User: A lone tryptophan sits on a helix of my target, the core-binding domain of the Synechocystis tyrosine recombinase slr0733. What would make a nanobody suit this domain?

Target: NNLSGLNQNILEELLRDKRSPNTRRTYAKALKDFFLTMAGEEPSPDVIAWFLSLDHFQAIAMVLRYRAELLAKDLKPATINVRLAAIKSLVNYAR

Starting nanobody: EVQLVESGGGLVQPGGSLTLSCAASGSILDFAPMAWYRQAPGKKRELVAGIKPTGRTDYMDSVKGRFTISRDNAKNSVYLQMNSLRAEDTAVYYCTATLTSAGGGDRTTYWGQGTLVTVSS

Backbone model:
């Protein structure tokens, strides 16, 4: 369906949009960590399509739980913000 | 805290069927991968079936076509439908959920208390 078809290249396209190899690596790692933590799977097209198909409240709950886990591990605020920005970029890019 | 409670075990004849249920506590389990393991006397625990939040399932070879794992997120529950049961399926069956710590951290597997399935003529 629409999200599956749109999603086939979304991660690759999102990462290509980043000008810096550092930024691309950081976003890739952040998204990998998010999906491994919250879904137990690496961010494949199928996993990304599943996430993007969640209703609004389910998606927010998932992201907020992830943020709470990052805070509990005493990660620096900048690191947390980058991880959340990567997720937001994915959602925004898929629109 | 994660709590997992299995039910549905019992005594059944070869060729029979049984449905195991696992009720999970906590909203995080709506998104956690879940699985059924089993352990027969004197043997190592072995993975029987797993189900991801995406709905993707995986099965050990010896149960493919006979067992079906499913989840009902609204009831926060996972099920194992076991058909065409054989004597070698006799074991204590455990429900599990696996959580991965954020930030590339450790994986923690939570286990239920187990429910005994005996297949005997």
């Amino acid at each position: 369906n629409n999200l599956s078809g749109l999603n086939q290249n979304i991660l690759e396209e999102l990462l290509r949009d980043k000008r810096s190899p550092n930024t691309r690596r950081t976003y890739a790692k952040a998204l990998k960590d998010f999906f491994l933590t919250m879904a137990g799977e690496e961010p494949s097209p199928d996993v990304i399509a599943w996430f993007l198909s969640l209703d609004h409240f389910q998606a927010i709950a998932m992201v907020l739980r992830y943020r709470a886990e990052l805070l509990a591990k005493d990660l620096k605020p900048a690191t947390i913000n980058v991880r959340l920005a990567a997720i937001k970029s994915l959602v925004n890019y898929a629109r | 805290e994660v709590q997992l409670v299995e039910s549905g075990g019992g005594l059944v004849q070869p060729g029979g069927s049984l449905t195991l249920s696992c009720a999970a506590s906590g909203s995080i389990l709506d998104f956690a991968p879940m699985a059924w393991y089993r352990q027969a006397p004197g043997k190592k625990r072995e993975l029987v079936a797993g189900i991801k939040p995406t709905g993707r399932t995986d099965y050990m070879d010896s149960v493919k076509g006979r067992f079906t794992i499913s989840r009902d997120n609204a009831k926060n529950s996972v099920y194992l439908q076991m058909n065409s049961l054989r004597a070698e399926d006799t074991a204590v069956y455990y429900c599990t959920a696996t959580l991965t710590s954020a930030g590339g951290g450790d994986r923690t597997t939570y286990w239920g208390q187990g429910t005994l399935v005996t297949v005997s003529s």

Reply: All structures and binding effects here come from prediction, not from laboratory measurement. Each round is compared with the reference, the best design so far. Initially that is the starting nanobody, which the model cannot place confidently. Numbering is sequential along each chain rather than by an antibody scheme.

User: What happens with binder Phe31 to Ile, Pro53 to Gln and Ala102 to His, in CDR1, CDR2 and CDR3 respectively?

Reply: The old residues have no dependable contacts. The variant is predicted to bind worse, and its placement is too uncertain to say why.

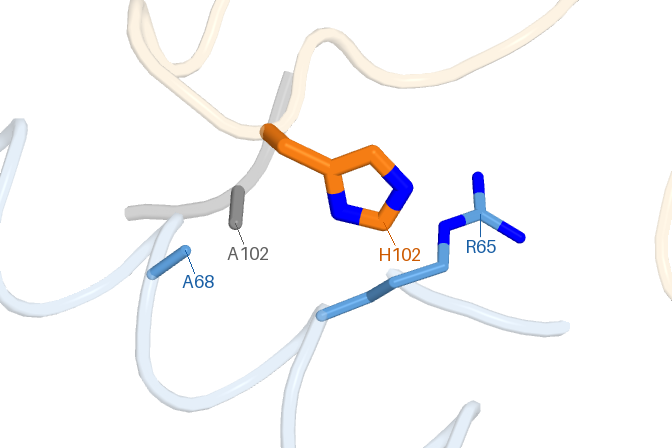
Ala102 to His near target Arg65 and Ala68, with the old binder overlaid on the new pose, the old side chain gray, the new orange and target residues blue. Dashes in these pictures mark polar contacts in a single prediction; the text goes by what most predictions agree on, which may be fewer bonds.

User: And Ser27 to Ile in CDR1, Lys52 to Phe in CDR2 and Gly103 to Ile in CDR3?

Reply: This hydrophobic trio is computed to be unfavorable, with no reliable pose before or after.

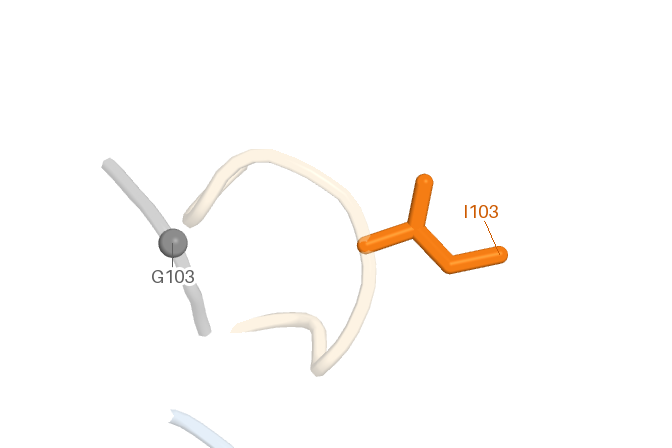
Gly103 to Ile, with the old binder overlaid on the new pose.

User: How about Phe31 to His, Lys52 to Asp and Gly104 to Arg?

Reply: By the model, that design is less likely to bind. No trustworthy contacts emerge for the new charges.

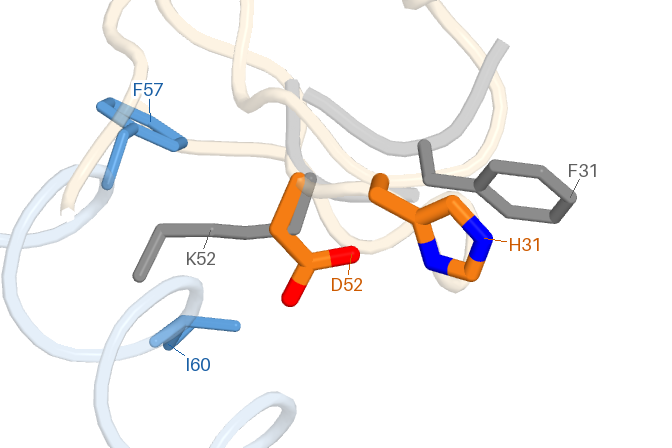
Phe31 to His and Lys52 to Asp, overlaid near target Phe57 and Ile60.

User: Ala102 to His alone?

Reply: It is predicted to bind worse, and the pose stays unresolved.

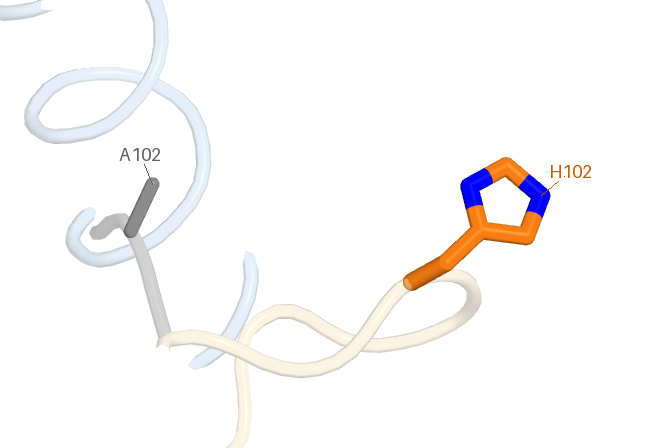
Ala102 to His, with the old binder overlaid on the new pose.

User: What about Lys52 to Ser?

Reply: Trading the long cation for a small polar group is computed to be unfavorable. Neither version docks convincingly enough to suggest a cause.

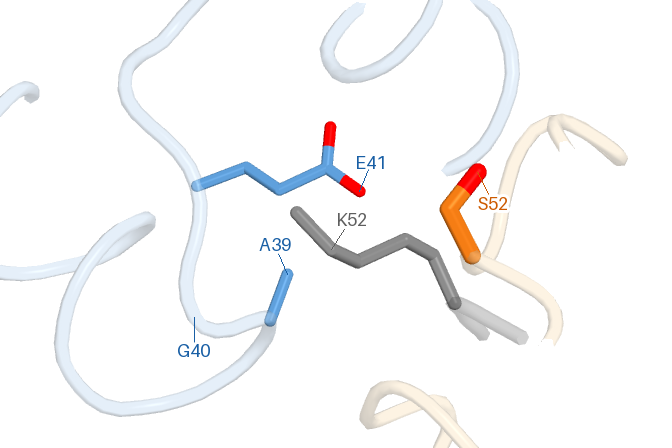
Lys52 to Ser near target Ala39, Gly40 and Glu41.

User: And Phe31 to Tyr, Ala102 to Ser and Gly103 to Tyr?

Reply: The model makes binding less likely, again without a settled pose. The starting nanobody remains the reference.

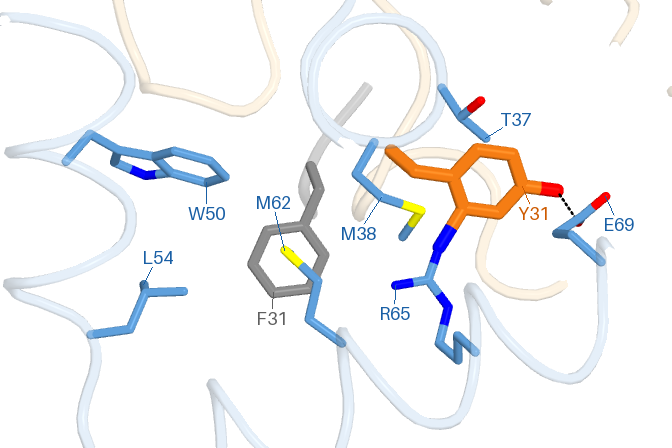
Phe31 to Tyr near target Met38, Trp50, Met62 and Arg65.

User: What does Ala102 to Pro do?

Reply: The alanine has no assignable partner. The proline variant is predicted to bind better and becomes the reference. A credible pose appears, with Pro102 nestled against target Thr37, Tyr66, Glu69, Leu70 and Lys73. Its ring probably stiffens CDR3 while fitting compactly between the helices, which histidine and serine would not do.

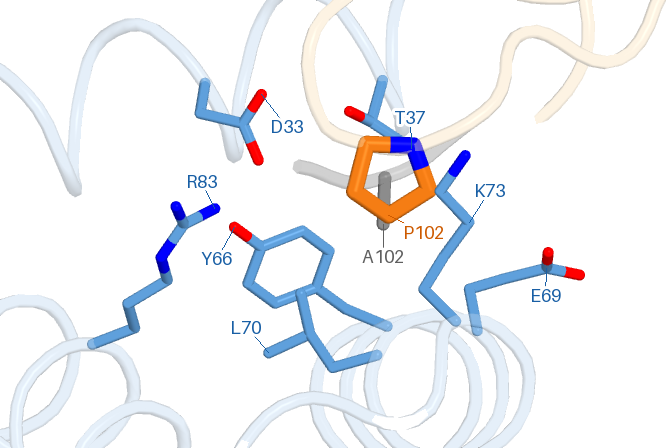
Ala102 to Pro among target Thr37, Tyr66, Glu69, Leu70 and Lys73.

User: And Leu99 to Arg, also in CDR3?

Reply: Leu99 has no consistent target contact. The edit is computed to be favorable and is carried forward. Arg99 hydrogen-bonds to the target's Thr37 backbone and rests on Met38, though near the like-charged Arg65. Binder Asp30 gains a salt bridge with that arginine, and binder Phe31 trades target Ala61 for Trp50 and Leu54. These gains may outweigh the repulsion.

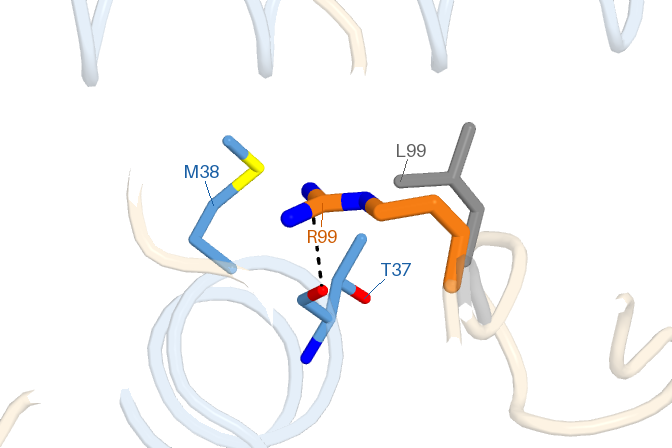
Leu99 to Arg beside target Thr37 and Met38.

User: How does Gly103 to Pro fare?

Reply: The glycine backbone hydrogen-bonds to target Asp33. With proline, the design is predicted to bind worse. Pro103 meets target Lys73 and Leu75, but the hydrogen bond disappears and binder Pro102 loses Lys73. Proline has no backbone NH and little freedom, so it may distort this turn.

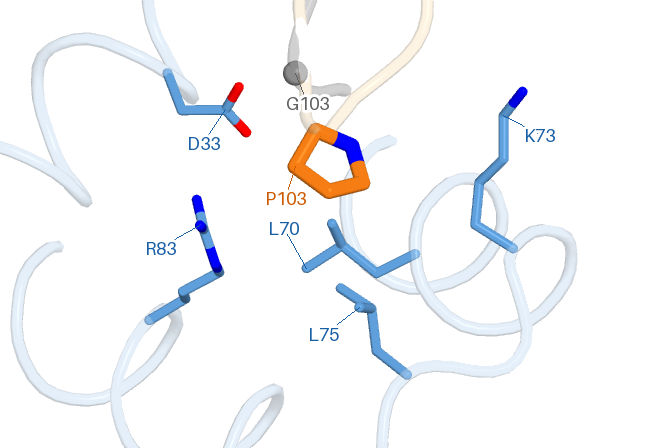
Gly103 to Pro near target Asp33, Lys73 and Leu75.

User: What about Thr108 to Ile, further along CDR3?

Reply: Thr108 makes no lasting contact with the target. The variant is less likely to bind, by the model. Ile108 finds no partner either, so the effect is presumably indirect: binder Asp30 loses its salt bridge and Phe31 leaves target Leu54, although binder Lys52 gains a hydrogen bond to the target's Gly40 backbone.

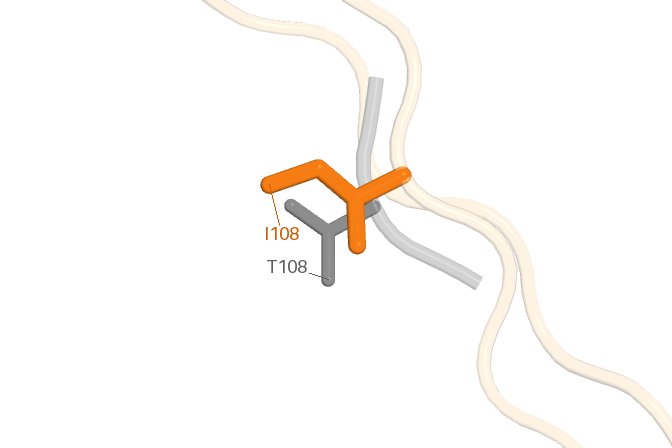
Thr108 to Ile, with no target residue close enough to draw.

User: And a round combining Ala32 to Pro, Pro33 to Ala and Thr100 to Val?

Reply: In CDR1, Ala32 has no stable partner, while Pro33 lies on target Ala39 and Gly40. Thr100 grazes target Leu36 and Thr37. The combination is predicted to bind better and becomes the reference. Pro32 now covers target Thr37 and Ala39, Ala33 is disengaged, and Val100 skims Thr37. Binder Leu29 picks up target Gln58, while Phe31 lets go of Trp50, Leu54 and Gln58. Shifting the proline may seat CDR1 better, but no single edit can take the credit.

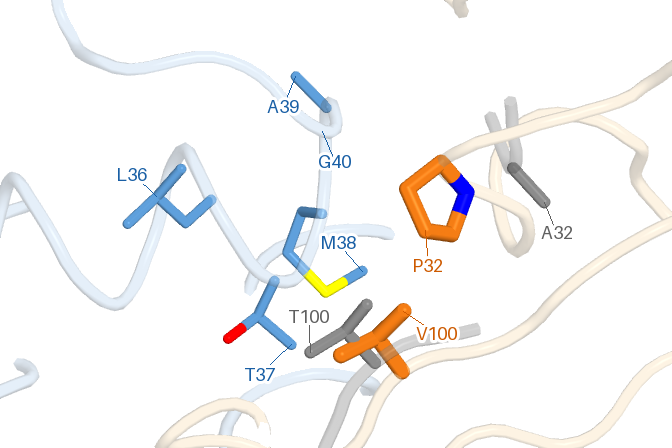
Ala32 to Pro and Thr100 to Val along target Leu36 through Gly40.

User: What follows from Leu29 to Ile, Asp30 to Met and Gly103 to Ile?

Reply: Leu29 touches target Gln58, Asp30 holds target Arg65 by a salt bridge and a backbone hydrogen bond, and Gly103 bonds to target Asp33. The set is computed to be strongly unfavorable. The pose shifts: Ile29 brushes Arg65, Met30 lies against Ala61, Met62 and Arg65, and Ile103 keeps the Asp33 bond while reaching Leu70, Leu75 and Arg83. Binder Pro32 loses its packing. The missing charge pair or the bulk at 103 could be responsible.

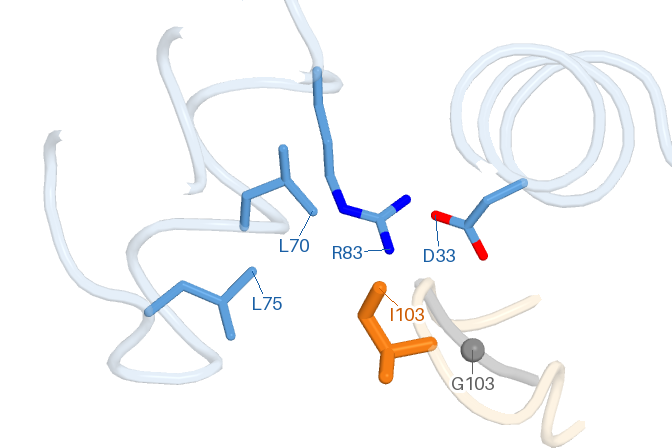
Gly103 to Ile near target Asp33, Leu70, Leu75 and Arg83.

User: And Gly103 to His by itself?

Reply: This replaces the same glycine bonded to target Asp33. The model finds binding far less likely and can no longer place the nanobody reliably. Taken with the proline and isoleucine variants, that suggests the turn needs glycine's small size or flexibility.

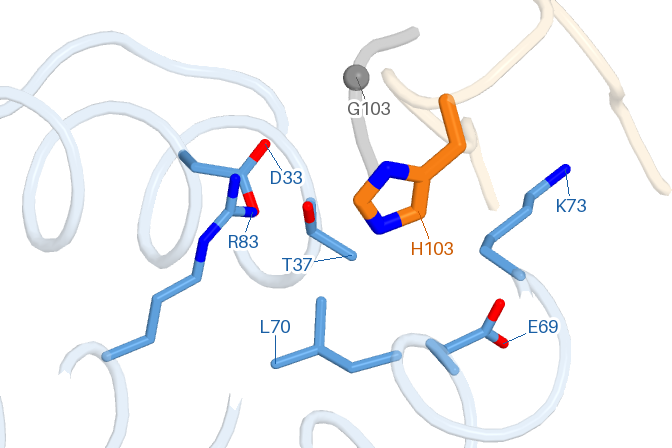
Gly103 to His near target Asp33, Leu70, Lys73 and Arg83.

User: What if Pro102 goes back to Ala?

Reply: The ring sits among target Thr37, Tyr66, Glu69, Leu70 and Lys73. The reversal is predicted to bind far worse. Alanine loses Thr37 and Lys73, and a new salt bridge from binder Arg99 to target Glu69 does not compensate. Both reach and rigidity probably suffer.

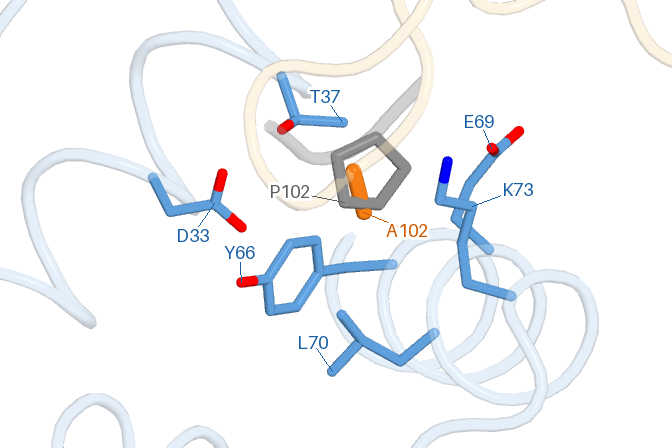
Pro102 to Ala among target Thr37, Tyr66, Glu69, Leu70 and Lys73.

User: How about Leu29 to Trp?

Reply: Leu29 leans on target Gln58. Tryptophan is computed to be unfavorable. It contacts target Trp50, Leu54 and Met62 instead, a plausible hydrophobic match, so the contacts do not explain the result.

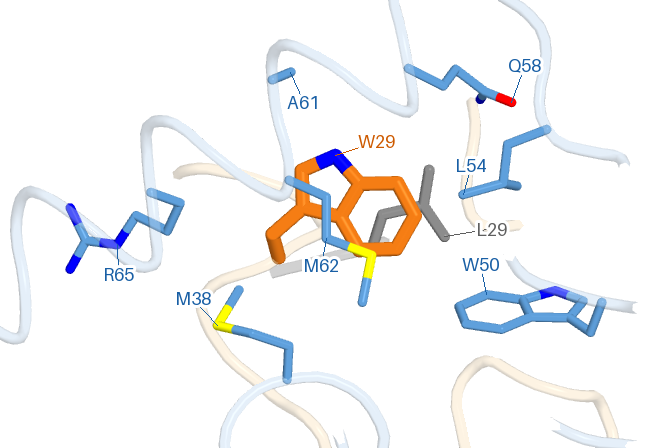
Leu29 to Trp near target Trp50, Leu54, Gln58 and Met62.

User: And Arg99 to Leu, Val100 to Ile and Pro102 to Ala?

Reply: In this reference, Arg99 lies against target Arg65, Val100 skims target Thr37, and Pro102 occupies its niche by target Tyr66. The variant is much less likely to bind, by the model, and has no dependable pose. Undoing two favorable edits is the probable cause, with isoleucine's share unknown.

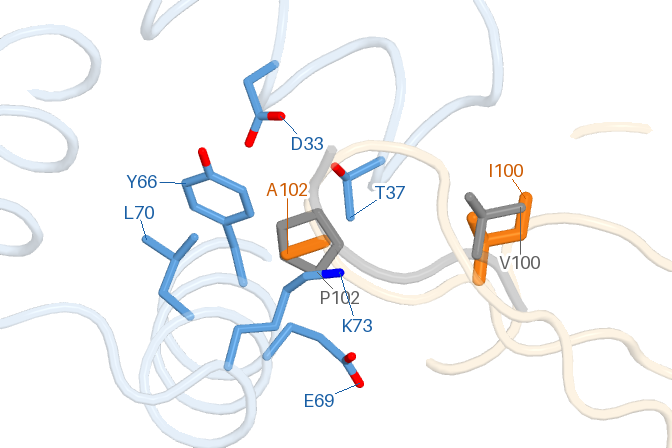
Pro102 to Ala and Val100 to Ile near target Thr37, Tyr66 and Leu70.

User: What does Thr54 to Gln do in CDR2?

Reply: Thr54 hydrogen-bonds to target Glu41 and fits against Val47 and Trp50. Far worse binding is predicted. Glutamine retains Glu41 and Trp50 but loses Val47, and binder Pro53 loses its backbone hydrogen bond to Trp50. Threonine's short, branched shape seems to serve polar and nonpolar neighbors at once.

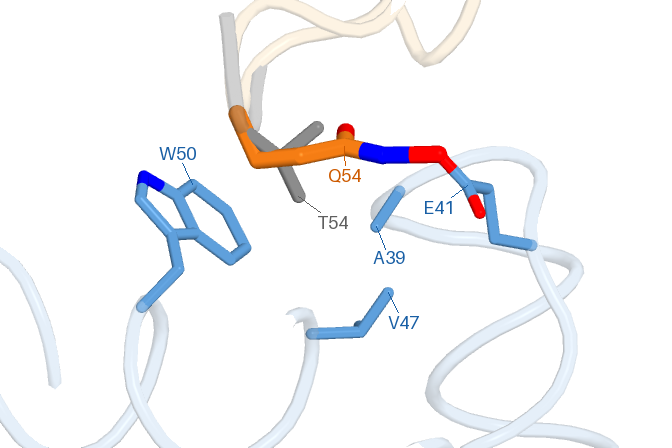
Thr54 to Gln beside target Glu41, Val47 and Trp50.

User: And Pro102 to Leu?

Reply: Proline spans target Thr37 and the helix bearing Tyr66. Leucine is computed to be highly unfavorable. It only grazes target Asp33, Thr37, Leu70, Lys73 and Leu75, losing Tyr66 and Glu69. Hydrophobic bulk apparently cannot replace the ring's shape.

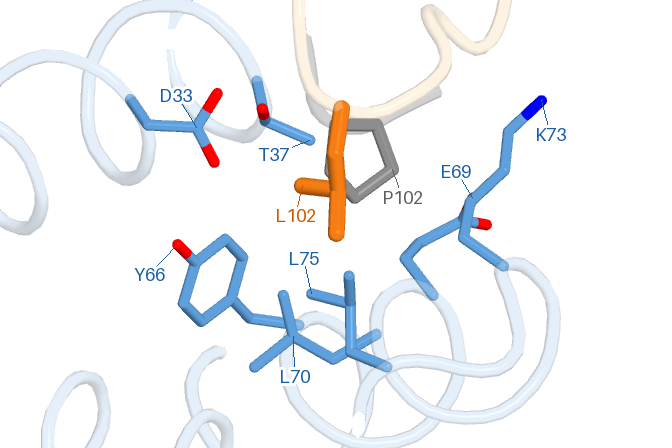
Pro102 to Leu near target Thr37, Tyr66, Leu70, Lys73 and Leu75.

User: What about Pro53 to Leu, Arg56 to His and Val100 to His?

Reply: Pro53 contacts target Ala39 and Trp50, Arg56 forms a salt bridge with target Glu41, and Val100 brushes target Thr37. This design is predicted to bind worse. Leu53 still touches Trp50 but loses the backbone bond and Ala39, while His56 offers Glu41 a hydrogen bond in place of the bridge. His100 bonds to the target's Leu36 backbone. The CDR2 losses may outweigh that gain, though the edits cannot be separated.

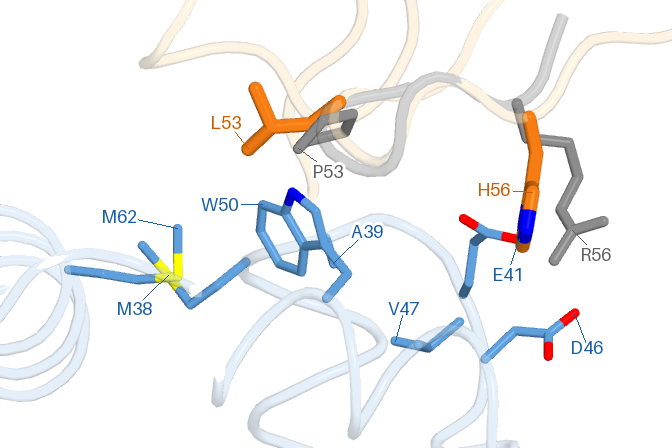
Pro53 to Leu and Arg56 to His near target Ala39, Glu41 and Trp50.

User: Which design comes out best overall?

Reply: The one carrying Ala32 to Pro, Pro33 to Ala, Leu99 to Arg, Thr100 to Val and Ala102 to Pro. It is predicted to bind far better than the start, with moderate confidence in its interface.

Final nanobody: EVQLVESGGGLVQPGGSLTLSCAASGSILDFPAMAWYRQAPGKKRELVAGIKPTGRTDYMDSVKGRFTISRDNAKNSVYLQMNSLRAEDTAVYYCTATRVSPGGGDRTTYWGQGTLVTVSS

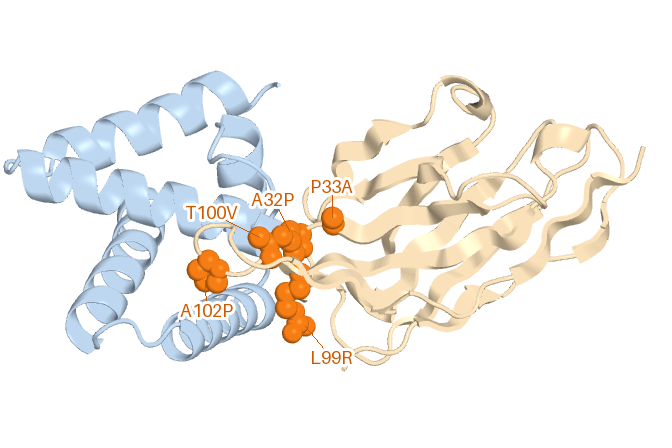
The final complex, with the target pale blue, the binder pale orange and side chains differing from the start as orange spheres.

User: So what does this target want from a binder?

Reply: In CDR3, the predictions favor a compact, rigid Pro102 against target Thr37, Tyr66 and Leu70, followed by Gly103 bonding to target Asp33. Arginine is preferred to leucine at 99.

In CDR2, they favor Pro53 and a short, branched Thr54 against target Trp50, with Thr54 and a positive Arg56 engaging target Glu41. In CDR1, they favor Leu29 on target Gln58, an acidic Asp30 facing target Arg65, and Pro32 over target Thr37 and Ala39. Support for binder positions 30, 32, 53 and 56 comes only from combined edits.

They disfavor replacing Pro102 or Gly103, lengthening Thr54, putting tryptophan at 29, and giving up the salt bridges to target Glu41 and Arg65, even when new contacts appear in exchange.